Mutations in a nanobody designed against a winged helix-turn-helix regulator

The target is a winged helix-turn-helix transcriptional regulator from Myxococcia, and the sequence used may be one domain of it. The site is mostly helical and mixes charged and hydrophobic side chains.

Target sequence: MPIKCDPPETDRGRIKRWKKTMKFTPDLDERAALLDVVAQSTRLRLFYLLDQLGEVCVCDLAEILGVTQSAVSQQLAKFKAYGLVAARRDNQTLFYRLSDGADVKLLRRVALAGLETQP

Starting nanobody (VHH) sequence: QVQLVESGGGLVQAGDSLTLSCAASGRTDDVNAMGWFRQHPGKEREFVASIYVKIGTTYYADSVKGRFTISRDDVKNMVYLQMNSLKPEDTAVYYCAAKEGFLGVGYPEYYEYWGQGTQVTVSS

Here is the predicted structure of the unmutated complex.
């Protein structure tokens, strides 16, 4: 049998009032965009490594992830565009770290809570 | 530090257009979003528009949607607010603001850097 939507009459009045008054703010769109940055396996692994290693260069990240430096740099550029990482130059080497702030704290809690730290 | 300087305010007639500019200087690489807020006499600053300067996404207050457009020039570190179909209700001091974090572009308390403001007056 097909699924039916047959709610009680009092619930339909509540839903009609919600429909008339409900506005979705841009805040949810902002949160969706930020969460989407880390919702992919490759970027989540990169986020995790930055969280565990602190400040690290692209070549070390690429070696651990088993990918090219170009692939890591592309993912770091996305993180930088969303304000999740900061870069520091030391001579000819760029080092990346997670930014300090509430956005990164939120992502740690949502995406990494309960994961073991590695030595 | 980031410094913000607004320009382009003035006195115009209802229905006119006006463009505000905001020049950003200093350590602007850390800035993730810039926005415009406005303050009517005796009221708190209210959100007008914002742009994520690296990805280009924009947001607008409902009261200005369809009339105002925020844009950027990355080379010049400039952000613009094109204001069309101005109304007397748009009369306010307009502030440029910048923030380093991604979330919360609609809220003044999330912005670390502020300009001194520019007066926009719309007469009927």
């Amino acid at each position: 049998m097909p699924i039916k939507c047959d709610p009680p009459e009092t619930d339909r009045g509540r839903i009609k009032r919600w429909k008339k008054t409900m506005k979705f703010t841009p805040d949810l769109d902002e949160r969706a965009a930020l969460l989407d940055v880390v919702a992919q396996s490759t970027r989540l692994r990169l986020f995790y490594l930055l969280d565990q290693l602190g400040e690290v260069c692209v070549c070390d990240l690429a070696e651990i992830l088993g990918v090219t430096q170009s692939a890591v740099s592309q993912q770091l550029a996305k993180f930088k565009a969303y304000g999740l990482v900061a870069a520091r130059r030391d001579n000819q080497t760029l080092f990346y770290r997670l930014s300090d702030g509430a956005d990164v704290k939120l992502l740690r809690r949502v995406a990494l809570a309960g994961l073991e730290t590695q030595p | 530090q980031v410094q913000l300087v607004e320009s382009g305010g003035g006195l115009v007639q209802a229905g006119d257009s006006l463009t505000l500019s905001c020049a950003a200087s200093g350590r602007t690489d850390d800035v993730n979003a810039m926005g415009w807020f406005r303050q009517h006499p005796g009221k708190e600053r209210e959100f007008v528009a914002s742009i994520y300067v690296k990805i280009g996404t924009t947001y607008y207050a409902d009261s200005v949607k369809g009339r105002f457009t925020i844009s950027r020039d990355d080379v010049k570190n400039m952000v613009y607010l094109q204001m069309n179909s101005l109304k007397p209700e748009d009369t306010a001091v307009y502030y440029c603001a910048a923030k380093e974090g991604f979330l919360g572009v609609g809220y003044p308390e999330y912005y670390e850097y502020w300009g001194q403001g520019t007066q926009v007056t719309v007469s009927s």

Numbering is sequential along each chain and follows no antibody scheme. In the starting complex, the binder's CDR3 loop lies over target Asp27, Glu30, Arg31, Ala33, Leu34, Tyr82 and Asp103. CDR2 reaches from target Pro26 and Glu30 to Ala81 and Tyr82, and CDR1 also meets Ala81. All structures and effects on binding are computed, not measured, and reflect how a predictive model judges the interface. Each variant is built on and compared with the current lead, the best design so far, and all mutations are in the binder.

1. Tyr59Leu/Leu103Val/Tyr107Lys alters CDR2 and CDR3 of the starting design. Tyr59 rests on target Pro26, Asp29 and Glu30; Leu103 lies against target Glu30, Arg31, Leu34 and Asp103; and Tyr107 packs against and hydrogen-bonds to target Asp27. The variant ranks far lower and is discarded. It cannot be placed reliably on the target. Lost packing and a lost hydrogen bond are plausible causes, but no single mutation can be blamed.

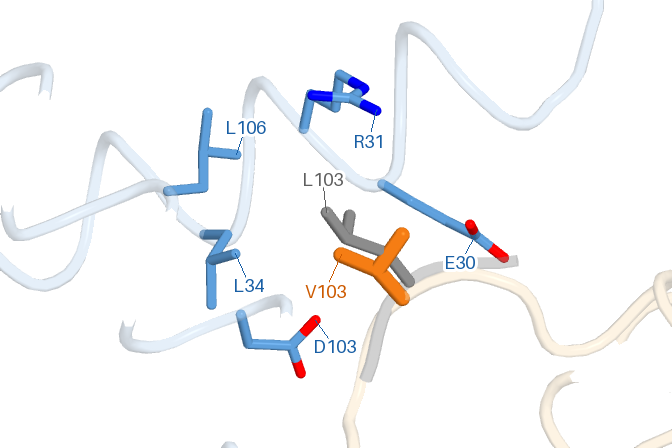
Leu103Val, with the old side chain in gray, the new one in orange, and target Glu30, Arg31, Leu34, Asp103 and Leu106 in blue. Here and below, any dashes link polar atoms that lie close in one sampled model; the discussion ignores those that don't recur across predictions.

2. Asn32Arg replaces a CDR1 residue that hydrogen-bonds to the backbone of target Ala81. The result is a poorer predicted binder, and the starting design remains the lead. The modelled complex is uncertain. A short amide may suit the distance to this backbone better than a long, charged arginine does.

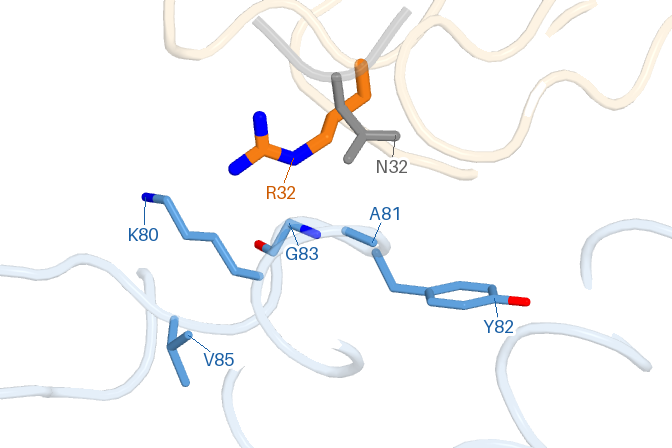
Asn32Arg beside target Lys80, Ala81, Tyr82 and Gly83.

3. Asp29Ser removes a negative charge from a CDR1 position that only grazes target Lys80. Predicted binding is about the same, and the mutation is not kept. Serine makes no persistent target contact, and the result suggests that the carboxylate contributes little at this edge.

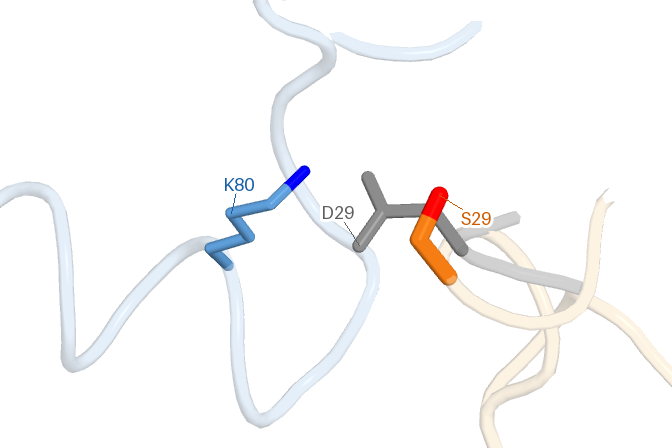
Binder mutation Asp29Ser with target Lys80.

4. Val105Lys changes a CDR3 residue whose backbone hydrogen-bonds to target Glu30. The variant comes out far behind in the prediction and is dropped. No dependable binding geometry emerges. Lysine offers the same backbone groups, so the likelier problem is its length, its charge or the loss of valine's branching, any of which could disturb the loop.

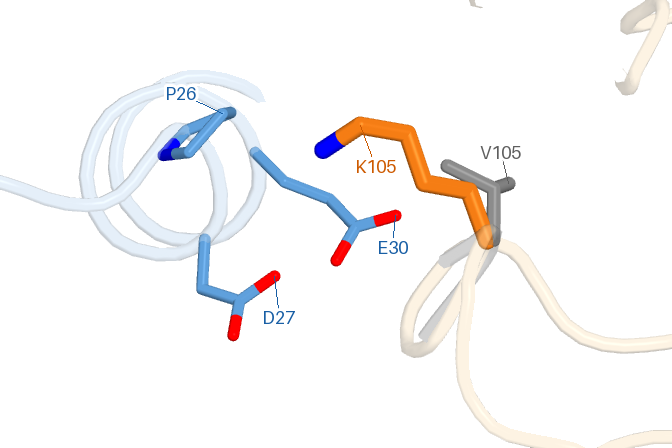
Val105Lys near target Pro26, Asp27 and Glu30.

5. Tyr59Trp/Gly101His/Leu103Glu enlarges two residues and makes another acidic. Tyr59 contacts target Pro26, Asp29 and Glu30, Gly101 brushes target Asp103, and Leu103 sits among target Glu30, Arg31, Leu34 and Asp103. The combination is predicted to diminish binding greatly, leaving the lead unchanged. Its placement is unresolved. A glutamate between target Glu30 and Asp103 could be repelled, although crowding from the other mutations may also matter.

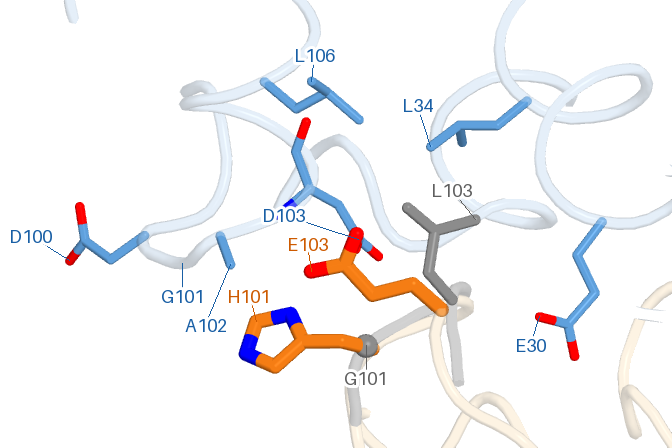
Leu103Glu and Gly101His, laid onto the earlier design's pose, with target Glu30, Leu34, Asp100, Asp103 and Leu106.

6. Gly104Lys adds a side chain to a CDR3 residue that hydrogen-bonds to target Glu30 through its backbone. The variant ranks about level with the current lead, which is retained. The backbone bond survives, and the new positive charge lies near the like charge of target Arg31. The position apparently has room for a side chain, but lysine brings no net benefit.

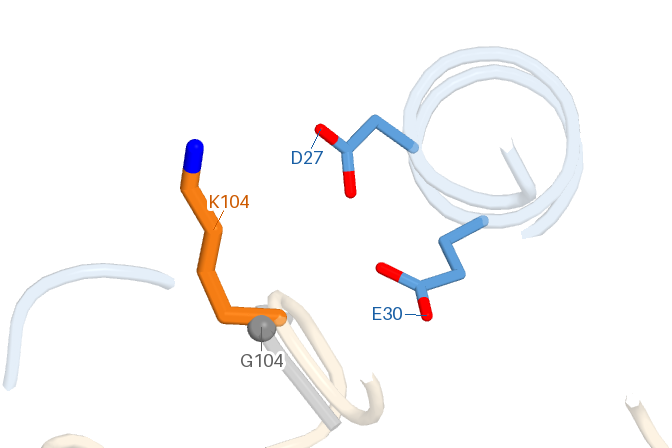
Gly104Lys with target Asp27 and Glu30.

7. Tyr59Phe removes only the hydroxyl from the ring that lies on target Pro26, Asp29 and Glu30. It underperforms severely in silico and is not carried forward. The model finds no convincing arrangement for the complex. Tyr59 shows no hydrogen bond to the target, so its contacts do not explain so large a loss.

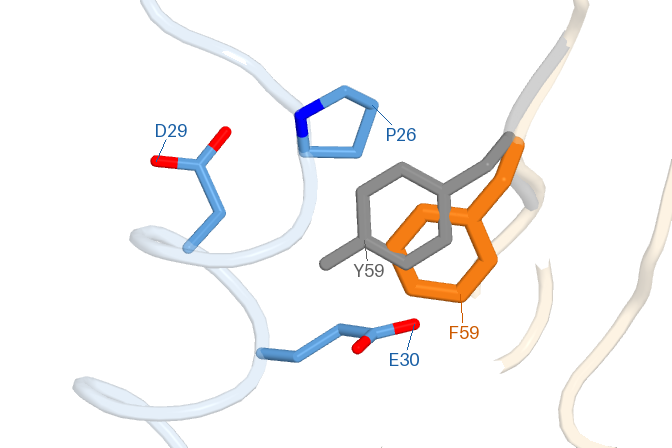
Tyr59Phe, superimposed on the earlier design's pose, with target Pro26, Asp29 and Glu30.

8. Phe102Leu replaces a CDR3 residue that nestles against target Glu30, Ala33, Leu34 and Tyr82 while its backbone hydrogen-bonds to target Asp103. This is a far poorer predicted binder, and phenylalanine stays. New contacts cannot be assigned with confidence. Leucine is also hydrophobic, so the loss probably reflects the size and flat shape of the missing ring.

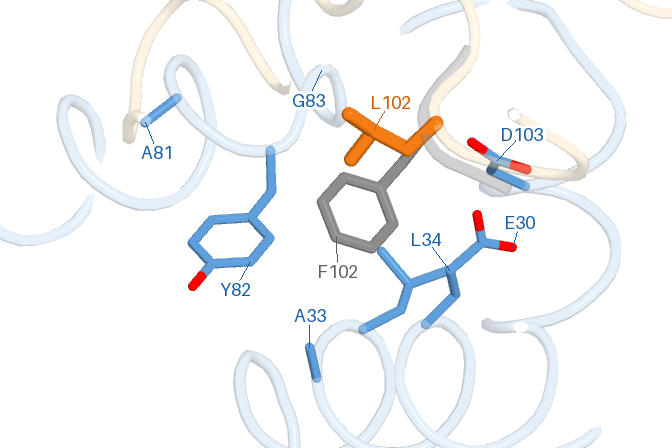
Phe102Leu, laid onto the earlier design's pose, among target Glu30, Ala33, Leu34, Tyr82 and Asp103.

9. Gly106Trp puts a large side chain at a CDR3 position with no stable target contact. The variant comes out ahead in the prediction and becomes the current lead. Trp106 packs against target Pro26, Asp27 and Glu30 and hydrogen-bonds to Asp27, while binder Tyr59 loses its packing on target Asp29 and Glu30. Aromatic rings pair well with proline, and the surface covered by the indole likely outweighs what Tyr59 gives up.

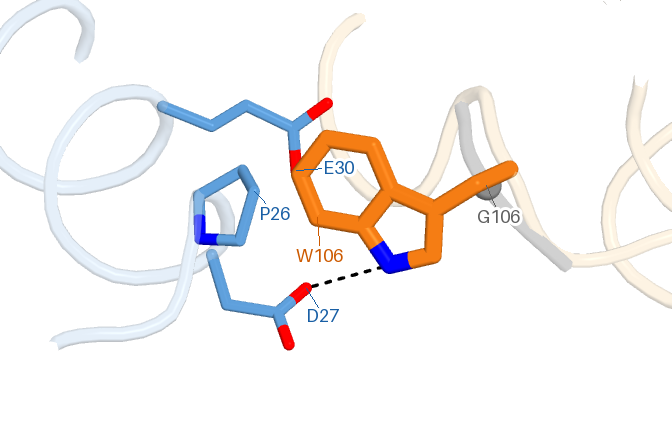
Gly106Trp with target Pro26, Asp27 and Glu30.

10. Phe102Tyr adds a hydroxyl to the ring that contacts target Glu30, Ala33, Leu34 and Tyr82. The prediction is essentially unchanged, so the lead keeps phenylalanine. Tyrosine reproduces the packing and the backbone hydrogen bond to target Asp103. Set beside the leucine result, this suggests that the aromatic ring matters and the hydroxyl is merely tolerated.

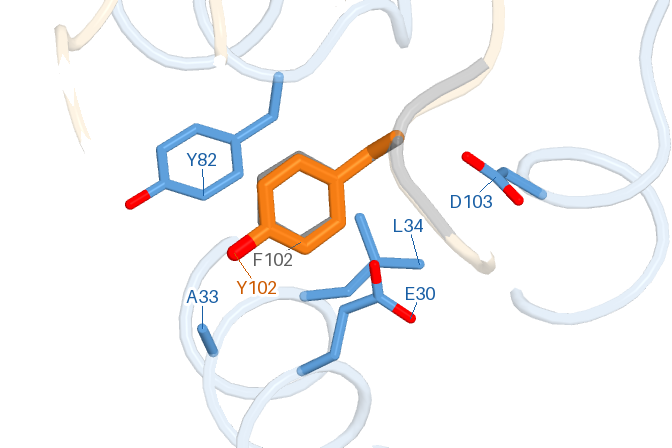
Phe102Tyr among target Glu30, Ala33, Leu34, Tyr82 and Asp103.

11. Val105Leu lengthens, without adding charge, a residue whose backbone bonds to target Glu30. The variant ranks lower and is set aside. That bond persists, but neighboring binder Trp106 loses its hydrogen bond to target Asp27. Since lysine also fares poorly here, compact, β-branched valine may hold the loop in a shape that longer side chains do not.

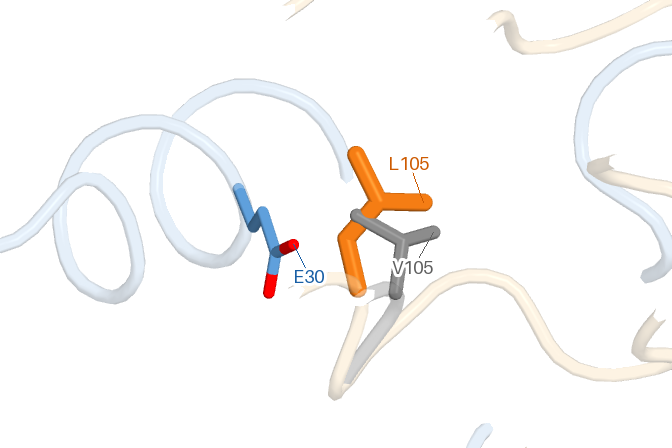
Val105Leu beside target Glu30.

12. Lys54Arg/Gly104Ala/Val105Tyr spans CDR2 and CDR3. Lys54 touches target Ala81 and lies near the positive charge of target Lys80, while the backbones of Gly104 and Val105 hydrogen-bond to target Glu30. Predicted binding falls sharply, and none of the mutations is kept. The binder's position on the target is poorly defined. A bulky residue at 105 is a reasonable suspect given variants 4 and 11, but its effect is not isolated here.

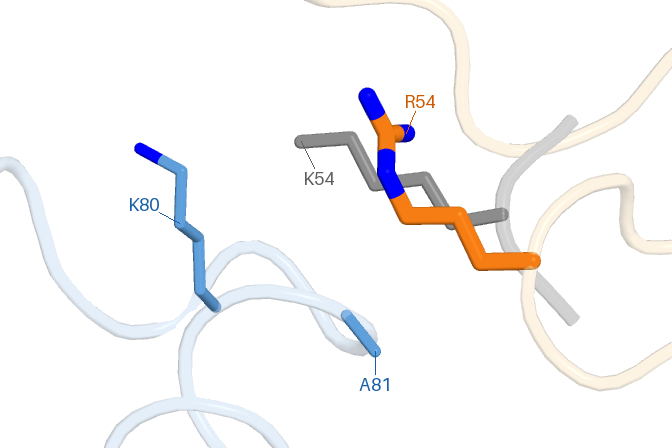
Lys54Arg with target Lys80 and Ala81.

13. Ile55Leu moves the branch point of a CDR2 side chain that, in the current lead, rests on target Tyr82. The mutation is predicted to boost binding and is carried forward. Leu55 contacts target Ala81 as well as Tyr82. Elsewhere, binder Asn32 gains packing against target Gly83, and binder Lys54 is no longer close to target Lys80. Leucine's shape may let CDR1 and CDR2 settle more snugly, with less charge repulsion.

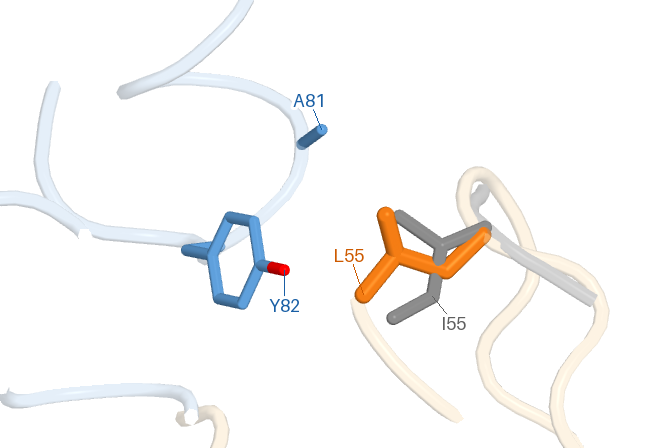
Ile55Leu beside target Ala81 and Tyr82.

14. Leu55Met/Phe102Met/Leu103Tyr exchanges hydrophobic residues across the interface. Leu55 covers target Ala81 and Tyr82; Phe102 meets target Glu30, Ala33, Leu34 and Tyr82; and Leu103 meets target Glu30, Arg31, Leu34 and Asp103. In silico the variant underperforms by a wide margin, so the lead stands. The modelled complex is too uncertain to yield contacts. Losing the ring at 102 would fit variant 8, though the other mutations may contribute.

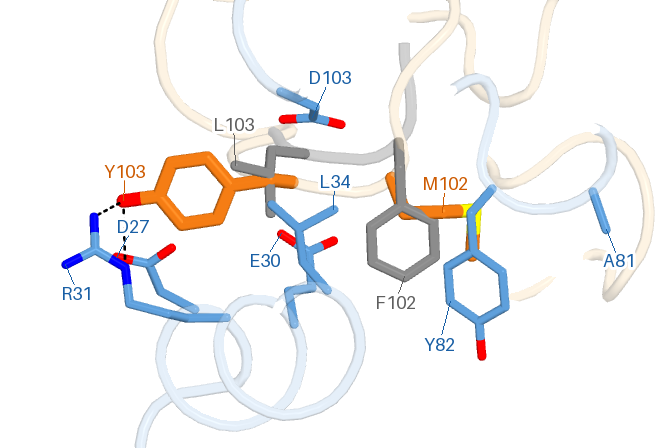
Leu103Tyr and Phe102Met with target Asp27, Glu30, Arg31, Leu34, Tyr82 and Asp103.

15. Trp106His substitutes a smaller, more polar ring for the indole lying across target Pro26, Asp27 and Glu30. The variant comes out behind in the prediction, and tryptophan is retained. Histidine reaches only target Pro26. As with glycine at this position, the shortfall probably comes from covering less of the helix.

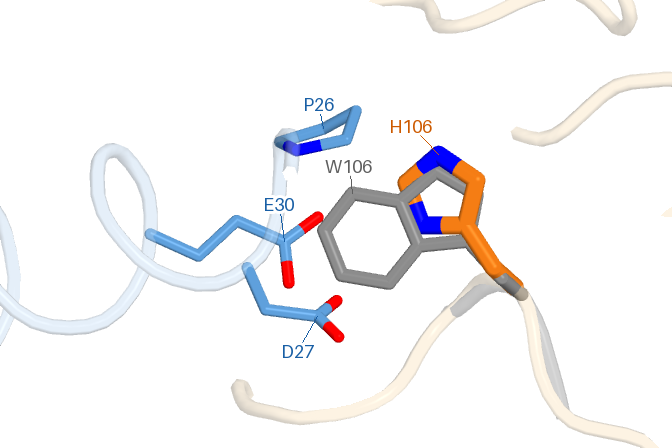
Trp106His with target Pro26, Asp27 and Glu30.

16. Tyr52Arg/Lys54Tyr/Thr57Asn is confined to CDR2. Tyr52 hydrogen-bonds to target Glu30, Lys54 leans on target Ala81, and Thr57 has no lasting target contact. The variant outperforms the current lead in silico and replaces it. Arg52 forms a salt bridge with target Glu30, Tyr54 packs against target Lys80 and Ala81, and Asn57 likewise makes no consistent contact. Charge pairing at 52 and a neutral ring beside the target lysine could each help, but their contributions cannot be separated.

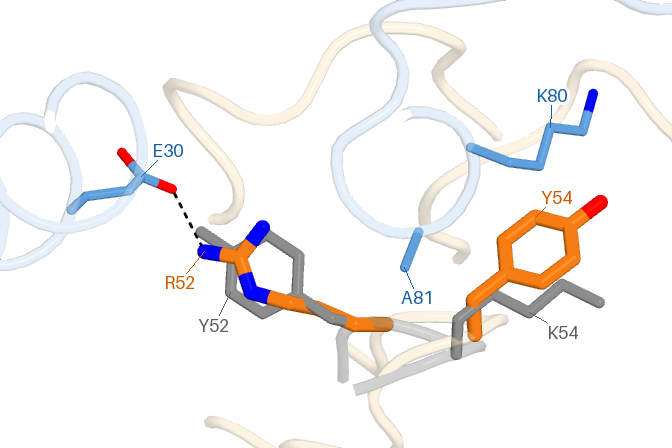
Lys54Tyr and Tyr52Arg with target Glu30, Lys80 and Ala81.

17. Asp30Asn neutralizes a CDR1 residue that forms a salt bridge with target Lys80. The two designs rank about equally, and aspartate stays. Asn30 makes only glancing contact with target Lys80 and Ala86. The salt bridge thus seems to add little, perhaps because water competes for charges at the rim of an interface.

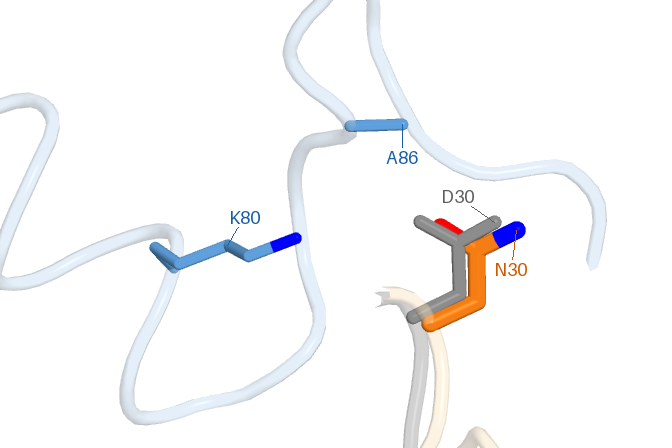
Binder mutation Asp30Asn near target Lys80 and Ala86.

18. Phe102Ile places a β-branched aliphatic residue where the ring contacts target Glu30, Ala33, Leu34 and Tyr82. The variant ranks far lower and is not adopted. No trustworthy placement on the target is obtained. Isoleucine behaves like leucine and unlike tyrosine, supporting the inference that this patch needs a broad aromatic face.

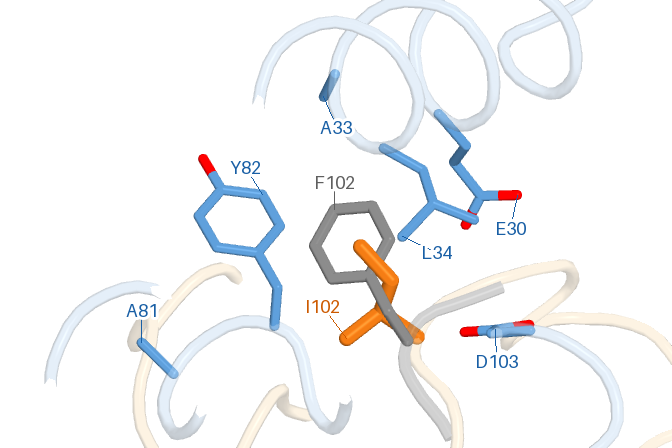
Phe102Ile among target Glu30, Ala33, Leu34, Ala81, Tyr82 and Asp103.

The best design overall is variant 16, which carries Tyr52Arg/Lys54Tyr/Ile55Leu/Thr57Asn/Gly106Trp relative to the start. It is a far better predicted binder than the starting nanobody, and its interface is modelled with confidence.

Final sequence: QVQLVESGGGLVQAGDSLTLSCAASGRTDDVNAMGWFRQHPGKEREFVASIRVYLGNTYYADSVKGRFTISRDDVKNMVYLQMNSLKPEDTAVYYCAAKEGFLGVWYPEYYEYWGQGTQVTVSS

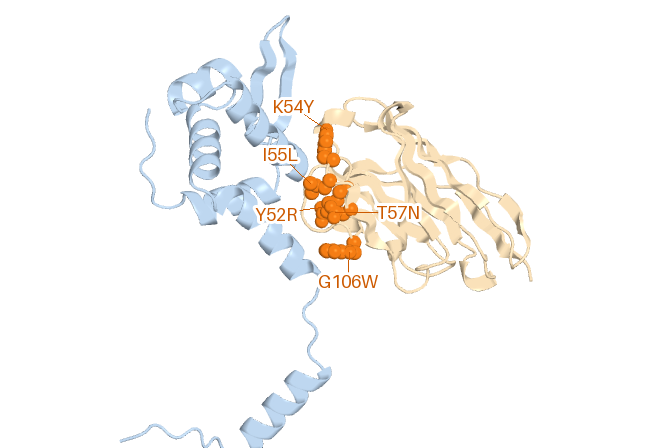
The whole final complex, with the target in pale blue, the binder in pale orange and the side chains that differ from the start as orange spheres.

Against this target, the predictions favor a CDR3 that covers the helical surface from target Pro26 to Leu34. They call for an aromatic ring at binder position 102, either phenylalanine or tyrosine, against target Ala33, Leu34 and Tyr82. At 106, tryptophan is preferred to histidine or glycine, and at 105, compact valine is preferred to longer residues. Target Glu30 is a focal point, engaged by the backbones of binder residues 104 and 105 and by binder Arg52. Binder Leu103 adds hydrophobic packing and Tyr107 a hydrogen bond to target Asp27, although neither is mutated alone.

Around target Lys80, Ala81 and Tyr82, the predictions prefer leucine to isoleucine at binder position 55 and asparagine to arginine at 32. Arg52 and Tyr54 are supported only as a set with Asn57. Binder positions 29, 30 and 104 tolerate the single mutations tried, without gain. The changes to avoid are aliphatic residues at 102, longer side chains at 105, a smaller ring at 106 and arginine at 32. Replacing binder Tyr59 also warrants caution: it is not among the final contacts, yet removing its hydroxyl from the starting design greatly diminishes predicted binding.